The target is an ABM domain-containing protein from Bacteroidota, possibly one domain of the full protein, and the binder is a 116-residue nanobody.

Target sequence: MFVRLTFLTIQSKDAEKMKRIYIDKITPVVKAQKGNVGIRLLEPVKGENPEYVSLTEWQTAADAEAYEASGTYRQLVDSLKDMYTAKPVLKTYNVVESKVAITP

Starting design: EVQLQASGGGLVQAGGSLRLSCAASRSISDAVLVGWYRQAPGKQRELVASIIDEDSIYYPDSVKGRFAISRDNAENTVYLQMNSLKPEDTAVYYCNTVYKNRGRFWGQGTQVTVSS

Here is the predicted structure of the unmutated complex.
């Protein structure tokens, strides 16, 4: 599993509008991409840090690369451009799988 | 089920213009994304233009300033105006929609051929 994190610093006045756009527009567009496993928006815990995180999960790195190469990722990030206080940052990860079964 | 019918392709000389149309069987006012992709022989399908909401429009650098996407919700149609066409724009062009609860739909392609 391949994970993309986009770190977004959003103007306080735009936070509710940004969340609405993420739920109503960004989420369905990303879910329609081949190989998308999941998408979530992480909201900062009160007083902890100023960043939201867009988390997307992909079956393969190739699926995530196709999503970016298509320009769809750039378009979605740019749709919020007037709401940012800092340039968005993308970081990518592989999931490290447990070698031992963990029972809750 | 959403059906999309793309039309308006053809043969044109370099520097010429074409306008592609895409008629949808479902209201495009409900779509979260409308767009155009293209695929040249032996290449992957690539995005050429898209609209998210009424005012979020994207073009890749290869077509920016030459192509213009628009939508007519009353006619239920998406357009692609292509100006200053180049031989490298030769491809099959596909229209595309995404609906919140229905997913992504593709039109049948329309061939655009640009002669040098």
């Amino acid at each position: 599993m391949f994970v993309r994190l986009t770190f977004l610093t959003i103007q306080s006045k735009d936070a509710e509008k940004m969340k609405r756009i993420y739920i109503d527009k960004i989420t369905p567009v990303v879910k329609a991409q081949k190989g998308n496993v999941g998408i979530r928006l992480l909201e900062p815990v009160k007083g902890e840090n100023p960043e939201y995180v867009s988390l997307t999960e992909w079956q393969t790195a190739a699926d995530a690369e196709a999503y970016e190469a298509s320009g769809t990722y750039r378009q979605l990030v740019d749709s919020l451009k007037d709401m940012y206080t800092a340039k968005p940052v993308l970081k990518t990860y592989n999931v490290v799988e447990s070698k031992v079964a963990i029972t809750p | 089920e959403v059906q999309l019918q793309a039309s308006g392709g053809g043969l044109v000389q370099a520097g010429g213009s074409l306008r592609l149309s895409c008629a949808a069987s479902r209201s495009i006012s409900d779509a979260v994304l409308v767009g155009w992709y293209r695929q040249a022989p032996g290449k992957q399908r690539e995005l050429v233009a898209s609209i998210i909401d009424e005012d979020s429009i994207y073009y890749p650098d290869s077509v920016k300033g030459r192509f213009a996407i628009s939508r007519d919700n009353a006619e239920n149609t998406v357009y692609l105006q292509m100006n200053s066409l180049k031989p490298e724009d030769t491809a099959v062009y596909y229209c595309n929609t995404v609906y919140k609860n229905r997913g992504r739909f593709w039109g049948q392609g329309t061939q655009v051929t640009v002669s040098s």

Numbering runs sequentially along each chain, not by an antibody scheme. The nanobody sits against two mainly helical stretches of the target. On the first, CDR1 packs V32 against target K25 and P28, and L33 against target V29. CDR3 rests V98 on target A32, while its K100 touches target P28 and forms a salt bridge with target D24.

CDR2 spans both stretches. Its D53 forms a salt bridge with target K25, S50 hydrogen-bonds to target Q75, I52 packs on target Q75 and L76, and Y58 lies against target G71 and Q75.

Every structure and outcome here comes from a computational model of the interface, and none is a laboratory measurement. Each trial changes the binder and is compared with the incumbent, the best design so far.

## Trial 1: position 50

What happens with S50→H in CDR2?

Prediction: The variant ranks worse. Serine hydrogen-bonds to target Q75, whereas histidine leaves the model without a reliable placement for the binder. Histidine can make hydrogen bonds too, so the bulk of its ring may be the difficulty. S50 stays.

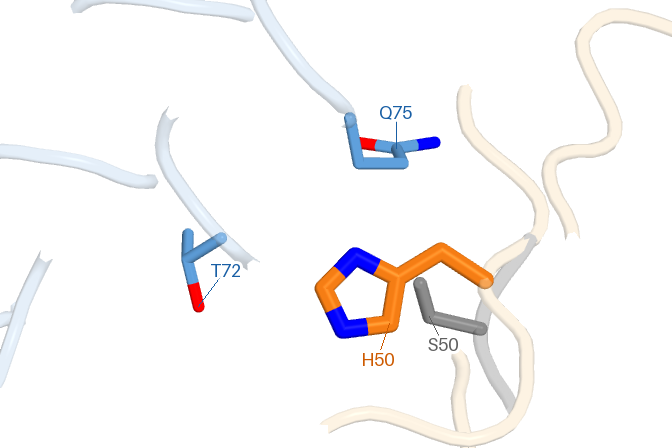
S50→H near target T72 and Q75, with the old side chain in gray, the new one in orange and target residues in blue. Dashes in these pictures mark polar contacts in a single prediction; a bond that most other predictions lack is treated as absent in the text.

## Trial 2: position 33

How does L33→M in CDR1 fare?

Prediction: It ranks about the same. Methionine is hydrophobic like leucine, though more flexible, and packs against the same target residue, V29. The incumbent keeps L33.

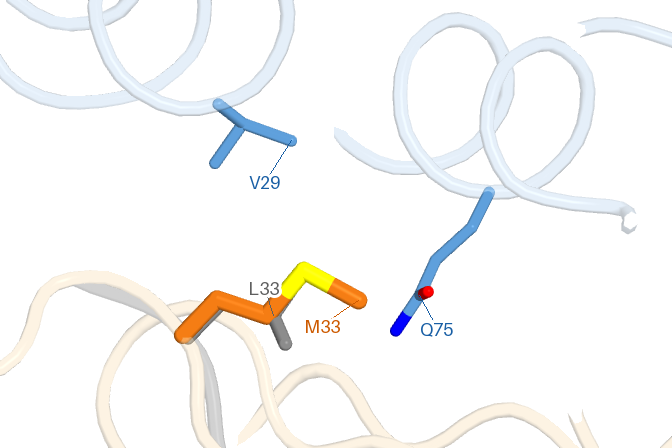
L33→M with target V29 and Q75.

## Trial 3: position 32

What does V32→E in CDR1 do?

Prediction: The change is expected to reduce affinity. Valine lies against target K25 and P28, and with glutamate no dependable pose emerges. An acid might pair with the lysine, but it is probably a poor cover for the nonpolar proline ring, and target D24 is nearby. V32 remains.

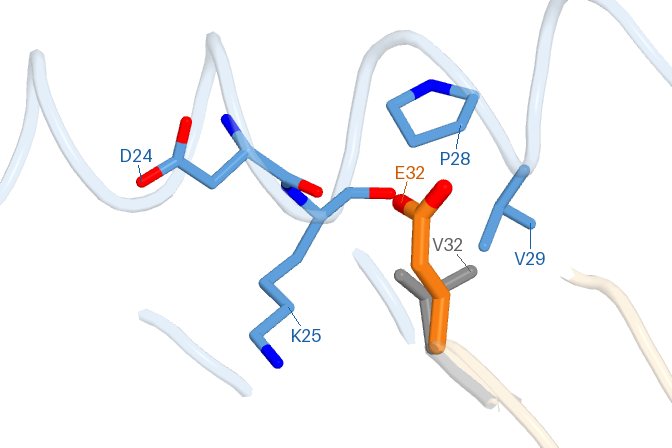
V32→E, laid onto the earlier design's pose, with target D24, K25, P28 and V29.

## Trial 4: position 32

And V32→W at the same site?

Prediction: Tryptophan is predicted to destabilize the complex. Valine's fit against target K25 and P28 gives way to an uncertain placement. Together with the glutamate result, this suggests that the site prefers a side chain both compact and nonpolar. Valine is kept.

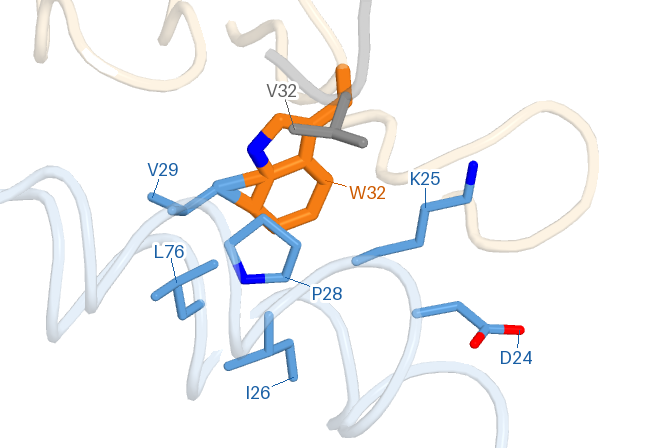
V32→W with target D24, K25, P28 and V29 among the residues drawn.

## Trial 5: position 50

How does S50→L in CDR2 compare?

Prediction: Leucine ranks worse, so serine stays. It has no hydroxyl to offer target Q75, and the model cannot settle on a binding position. Both histidine and leucine are larger than serine, which points to limited room here.

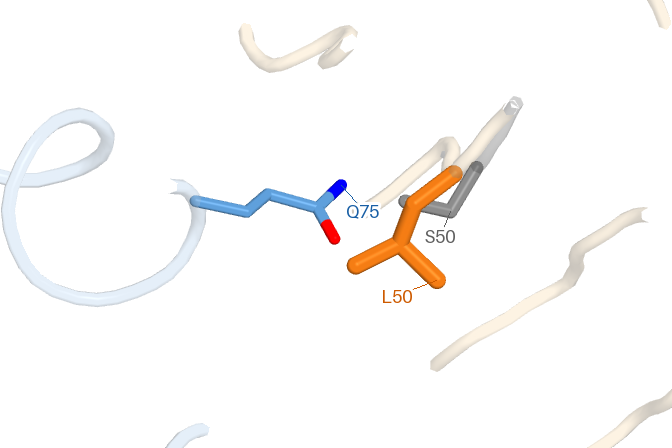
S50→L, laid onto the earlier design's pose, beside target Q75.

## Trial 6: position 58

What is the effect of Y58→N in CDR2?

Prediction: This change is predicted to stabilize the complex, and it joins the incumbent. Asparagine keeps tyrosine's packing on target G71 and Q75 and adds a hydrogen bond to the backbone of target S70. Elsewhere, binder S56 gains a hydrogen bond to target Q75, and binder V98 reaches target P28. A short amide may suit this exposed backbone better than a large ring, letting the binder sit closer.

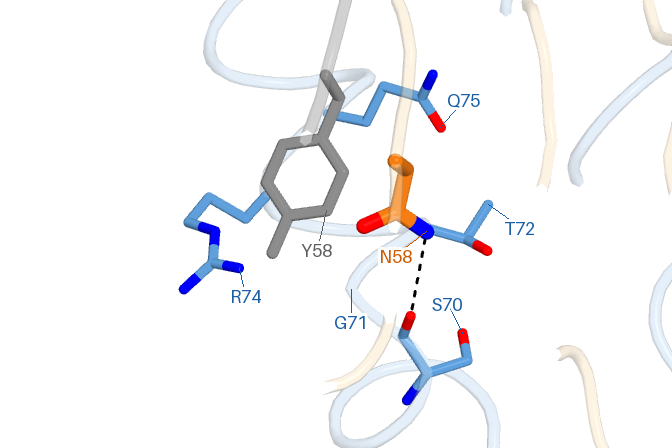
Y58→N with target S70, G71, T72, R74 and Q75.

## Trial 7: position 52

What follows from I52→V in CDR2?

Prediction: A large drop in affinity is expected. In the incumbent, isoleucine touches target K25 and V29 on one helix and Q75 and L76 on the other. Valine is only one carbon smaller, yet the pose becomes unreliable, perhaps because it leaves a gap in the packing. I52 is retained.

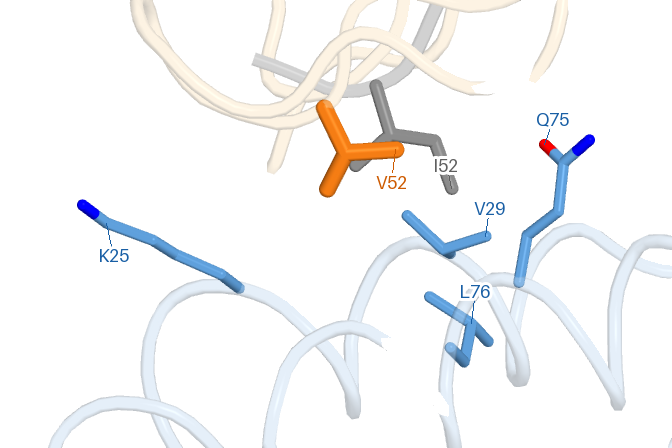
I52→V among target K25, V29, Q75 and L76.

## Trial 8: position 54

Does E54→D in CDR2 make a difference?

Prediction: The ranking is essentially unchanged. Both side chains are acidic, and neither keeps a steady contact with the target. The incumbent holds on to E54.

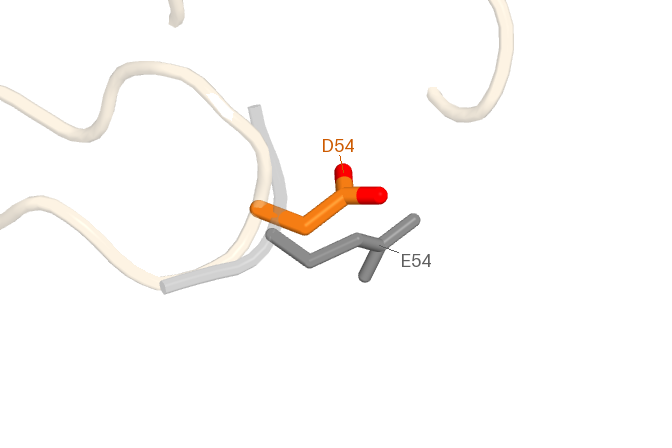
E54→D, with no target residue close enough to be drawn.

## Trial 9: position 53

Where does D53→Y in CDR2 rank?

Prediction: Far worse than the incumbent, which keeps D53. Aspartate packs against target K25 and forms a salt bridge with it, while the tyrosine variant has no convincing pose. Losing the charge pair is a likely cause, though added bulk could contribute.

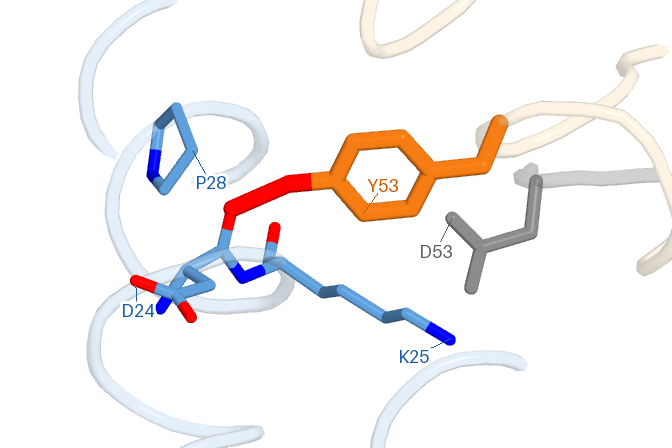
D53→Y near target D24, K25 and P28.

## Trial 10: position 52

What comes of I52→L in CDR2?

Prediction: Leucine is expected to enhance affinity and is carried forward. It packs on target Q75 and L76 but gives up isoleucine's contacts with target K25 and V29, so the contacts alone do not explain the gain. Leucine keeps the volume that valine lacks, and branching farther from the backbone may give it a more comfortable fit.

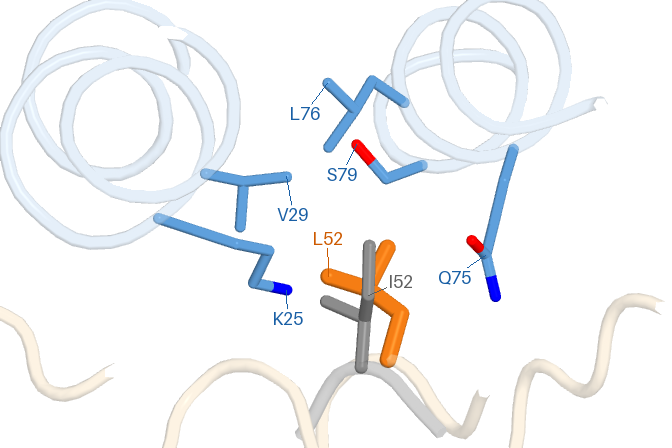
I52→L among target K25, V29, Q75, L76 and S79.

## Trial 11: positions 58, 100 and 104

What if N58→S in CDR2 comes with K100→V and R104→V in CDR3?

Prediction: The combination is predicted to destabilize the complex greatly, and none of it is kept. In the incumbent, N58 hydrogen-bonds to the backbone of target S70, K100 pairs with target D24, and R104 packs on target A32 and bonds to its backbone. The variant cannot be placed with confidence. Valine side chains cannot make such polar contacts and serine has less reach, but no single change can be blamed.

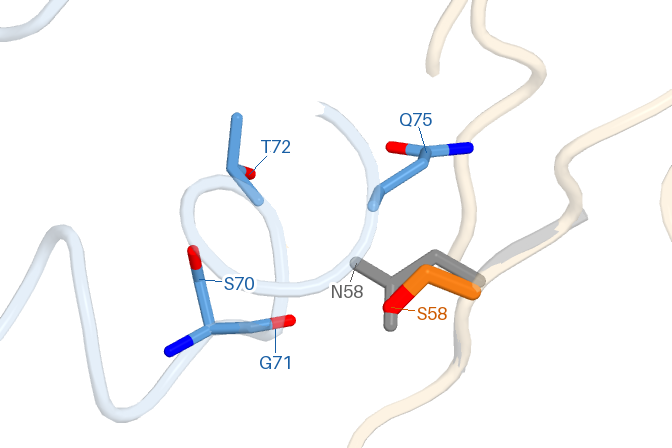
N58→S, laid onto the earlier design's pose, with target S70, G71, T72 and Q75.

## Trial 12: position 102

How does the design respond to R102→D in CDR3?

Prediction: It ranks better and becomes the incumbent. Neither arginine nor aspartate touches the target steadily, although binder V32 regains its packing on target K25. The benefit appears indirect, possibly through loop shape or overall charge.

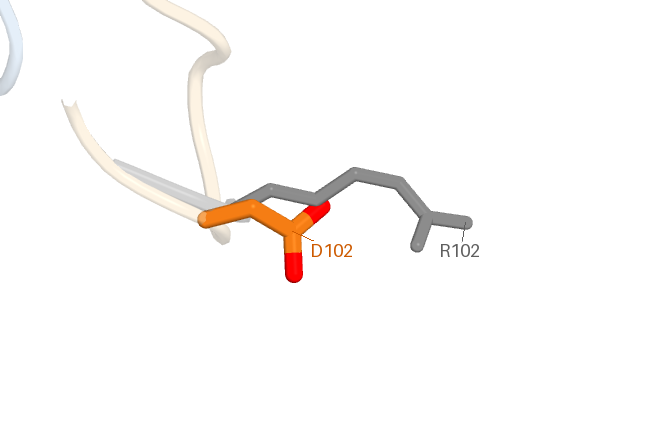
R102→D, with no target residue within drawing range.

## Trial 13: position 54

What does E54→D in CDR2 do in the present incumbent?

Prediction: This time it is expected to reduce affinity sharply, so E54 stays. Glutamate still has no steady target contact, yet with aspartate the pose is in doubt. The contacts offer no explanation. The same change was neutral before I52→L and R102→D, so its effect seems to depend on the surrounding sequence.

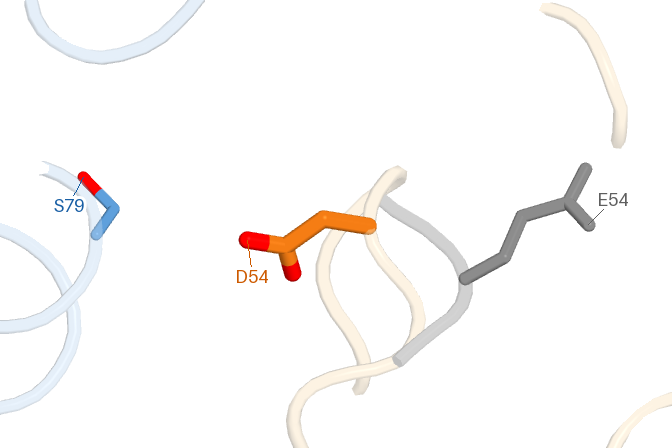
E54→D, laid onto the earlier design's pose, with target S79.

## Trial 14: positions 50, 52 and 104

How do S50→A and L52→G in CDR2 fare alongside R104→E in CDR3?

Prediction: Together they rank far worse and are discarded. No trustworthy pose remains. Alanine lacks the hydroxyl of S50, which bonds to target Q75, glycine removes the side chain packed on target Q75 and L76, and glutamate reverses the charge beside target A32. Any of these could matter.

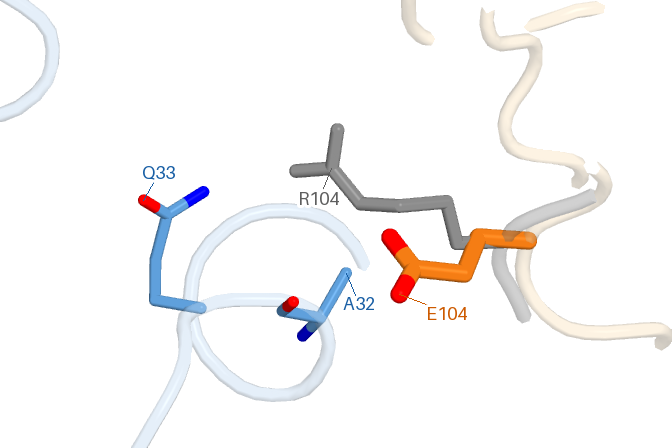
R104→E, laid onto the earlier design's pose, with target A32 and Q33.

## Trial 15: positions 34, 98 and 104

What about V34→M in CDR1 with V98→I and R104→G in CDR3?

Prediction: Strong destabilization is predicted, and the incumbent stands. The binder adopts a different pose. Position 98 moves from target P28 and A32 to target V29, T72, Q75 and L76, while position 104 leaves target A32 and only grazes target T72. Position 34 has no steady target contact either way. This trial cannot separate the three effects.

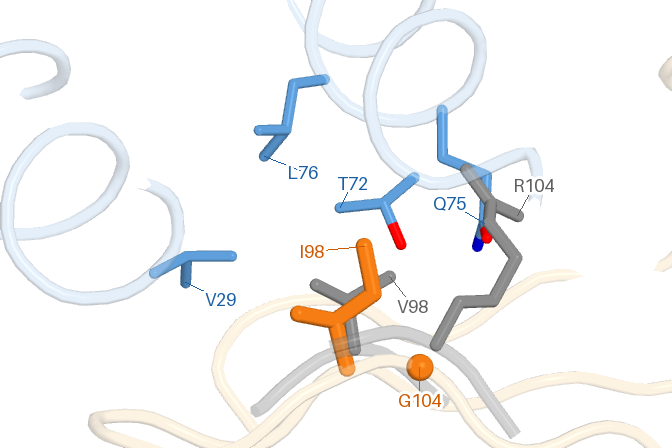
V98→I and R104→G, with the old binder laid onto the new pose, near target V29, T72, Q75 and L76.

## Trial 16: position 34

What does V34→M in CDR1 do alone?

Prediction: It ranks far worse, and V34 is kept. Valine makes no lasting contact with the target, but methionine leaves the binder's placement unresolved. The longer side chain may disturb the nanobody's own packing. This change could by itself account for the previous trial's poor rank.

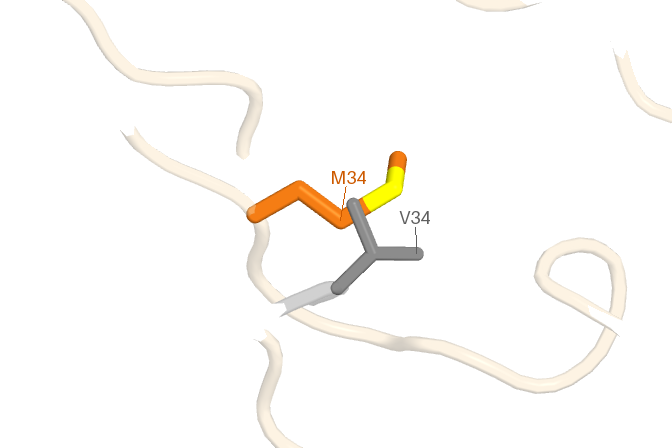
V34→M, with no target residue near enough to show.

## Trial 17: position 104

And R104→G in CDR3 alone?

Prediction: Lower affinity is expected, so R104 remains. Arginine packs on target A32, whereas glycine makes a backbone hydrogen bond to target T72 in a different pose. Both variants with G104 are reoriented, suggesting that the arginine helps hold CDR3 at the end of the target helix.

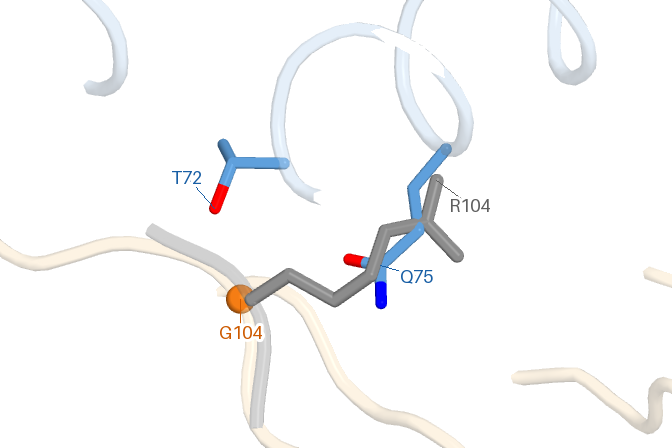
R104→G, with the old binder laid onto the new pose, near target T72 and Q75.

## Trial 18: position 33

How does L33→M in CDR1 fare in the present incumbent?

Prediction: The change, neutral in the starting design, is now predicted to destabilize the complex substantially. Methionine still packs on target V29, but the pose shifts. Binder L52 and S56 lose their contacts with target Q75. In the binder's framework, Y37 gains a hydrogen bond to target T72, and L47 trades its packing on target S70 for a backbone hydrogen bond there and packing on target Q75. These gains apparently do not offset the loosened CDR2, and L33 stays.

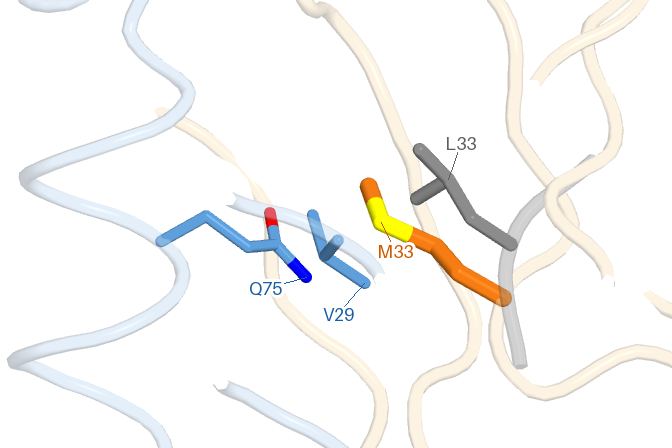
L33→M beside target V29 and Q75.

## Trial 19: positions 33, 57 and 98

What happens when L33→M in CDR1 is combined with I57→T in CDR2 and V98→I in CDR3?

Prediction: The trio ranks better, and all three changes are kept. M33 packs on target V29 as leucine did, and T57, like isoleucine, only brushes target Q75. I98 preserves valine's contacts with target P28 and A32 and adds target V29, plausibly filling out this nonpolar patch. Since L33→M alone ranks far worse, its partners seem to alter how it fits, but no one change can take the credit.

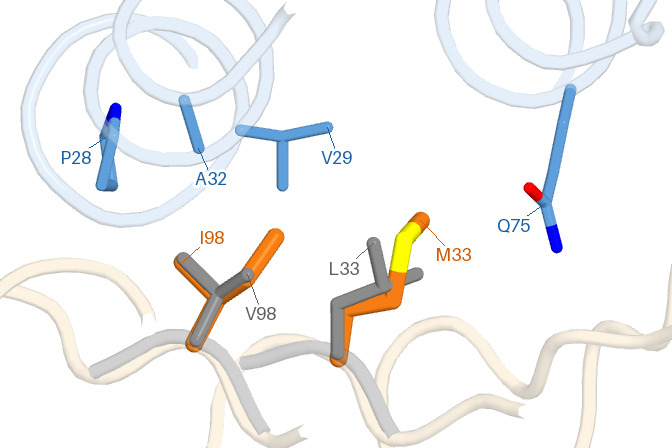
V98→I and L33→M with target P28, V29, A32 and Q75.

## What this target wants from a binder

The best design overall is that of trial 19, carrying L33→M, I52→L, I57→T, Y58→N, V98→I and R102→D. It ranks far better than the start, and its predicted interface is confident.

Final design: EVQLQASGGGLVQAGGSLRLSCAASRSISDAVMVGWYRQAPGKQRELVASILDEDSTNYPDSVKGRFAISRDNAENTVYLQMNSLKPEDTAVYYCNTIYKNDGRFWGQGTQVTVSS

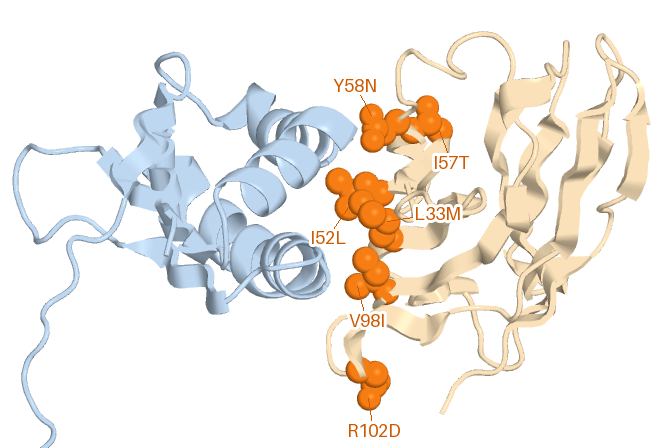
The final complex, with the target in pale blue, the binder in pale orange and the side chains that differ from the start as orange spheres.

On the first target helix, the predictions favor nonpolar packing flanked by salt bridges. A compact V32 meets target K25, binder M33 and I98 cover target V29, and I98 extends over target P28 and A32. Binder D53 pairs with target K25, and binder K100 with target D24, although K100 is never varied alone. Binder R104 packs on target A32 and hydrogen-bonds to its backbone.

Around target Q75, they favor small polar side chains beside a hydrophobic anchor. Binder S50 and the backbone of S56 hydrogen-bond to that glutamine, N58 bonds to the backbone of target S70, and framework L47 packs on the same serine. Leucine is the best residue tried at binder position 52, against target Q75 and L76.

The predictions disfavor bulk at binder position 50, an acid or a large ring at 32, a smaller side chain at 52, and loss of D53 or R104. Away from the contacts, they prefer V34, E54 and D102 in the binder. Even conservative changes such as E54→D and L33→M rank differently as other positions change, so each needs judging in the design that will carry it.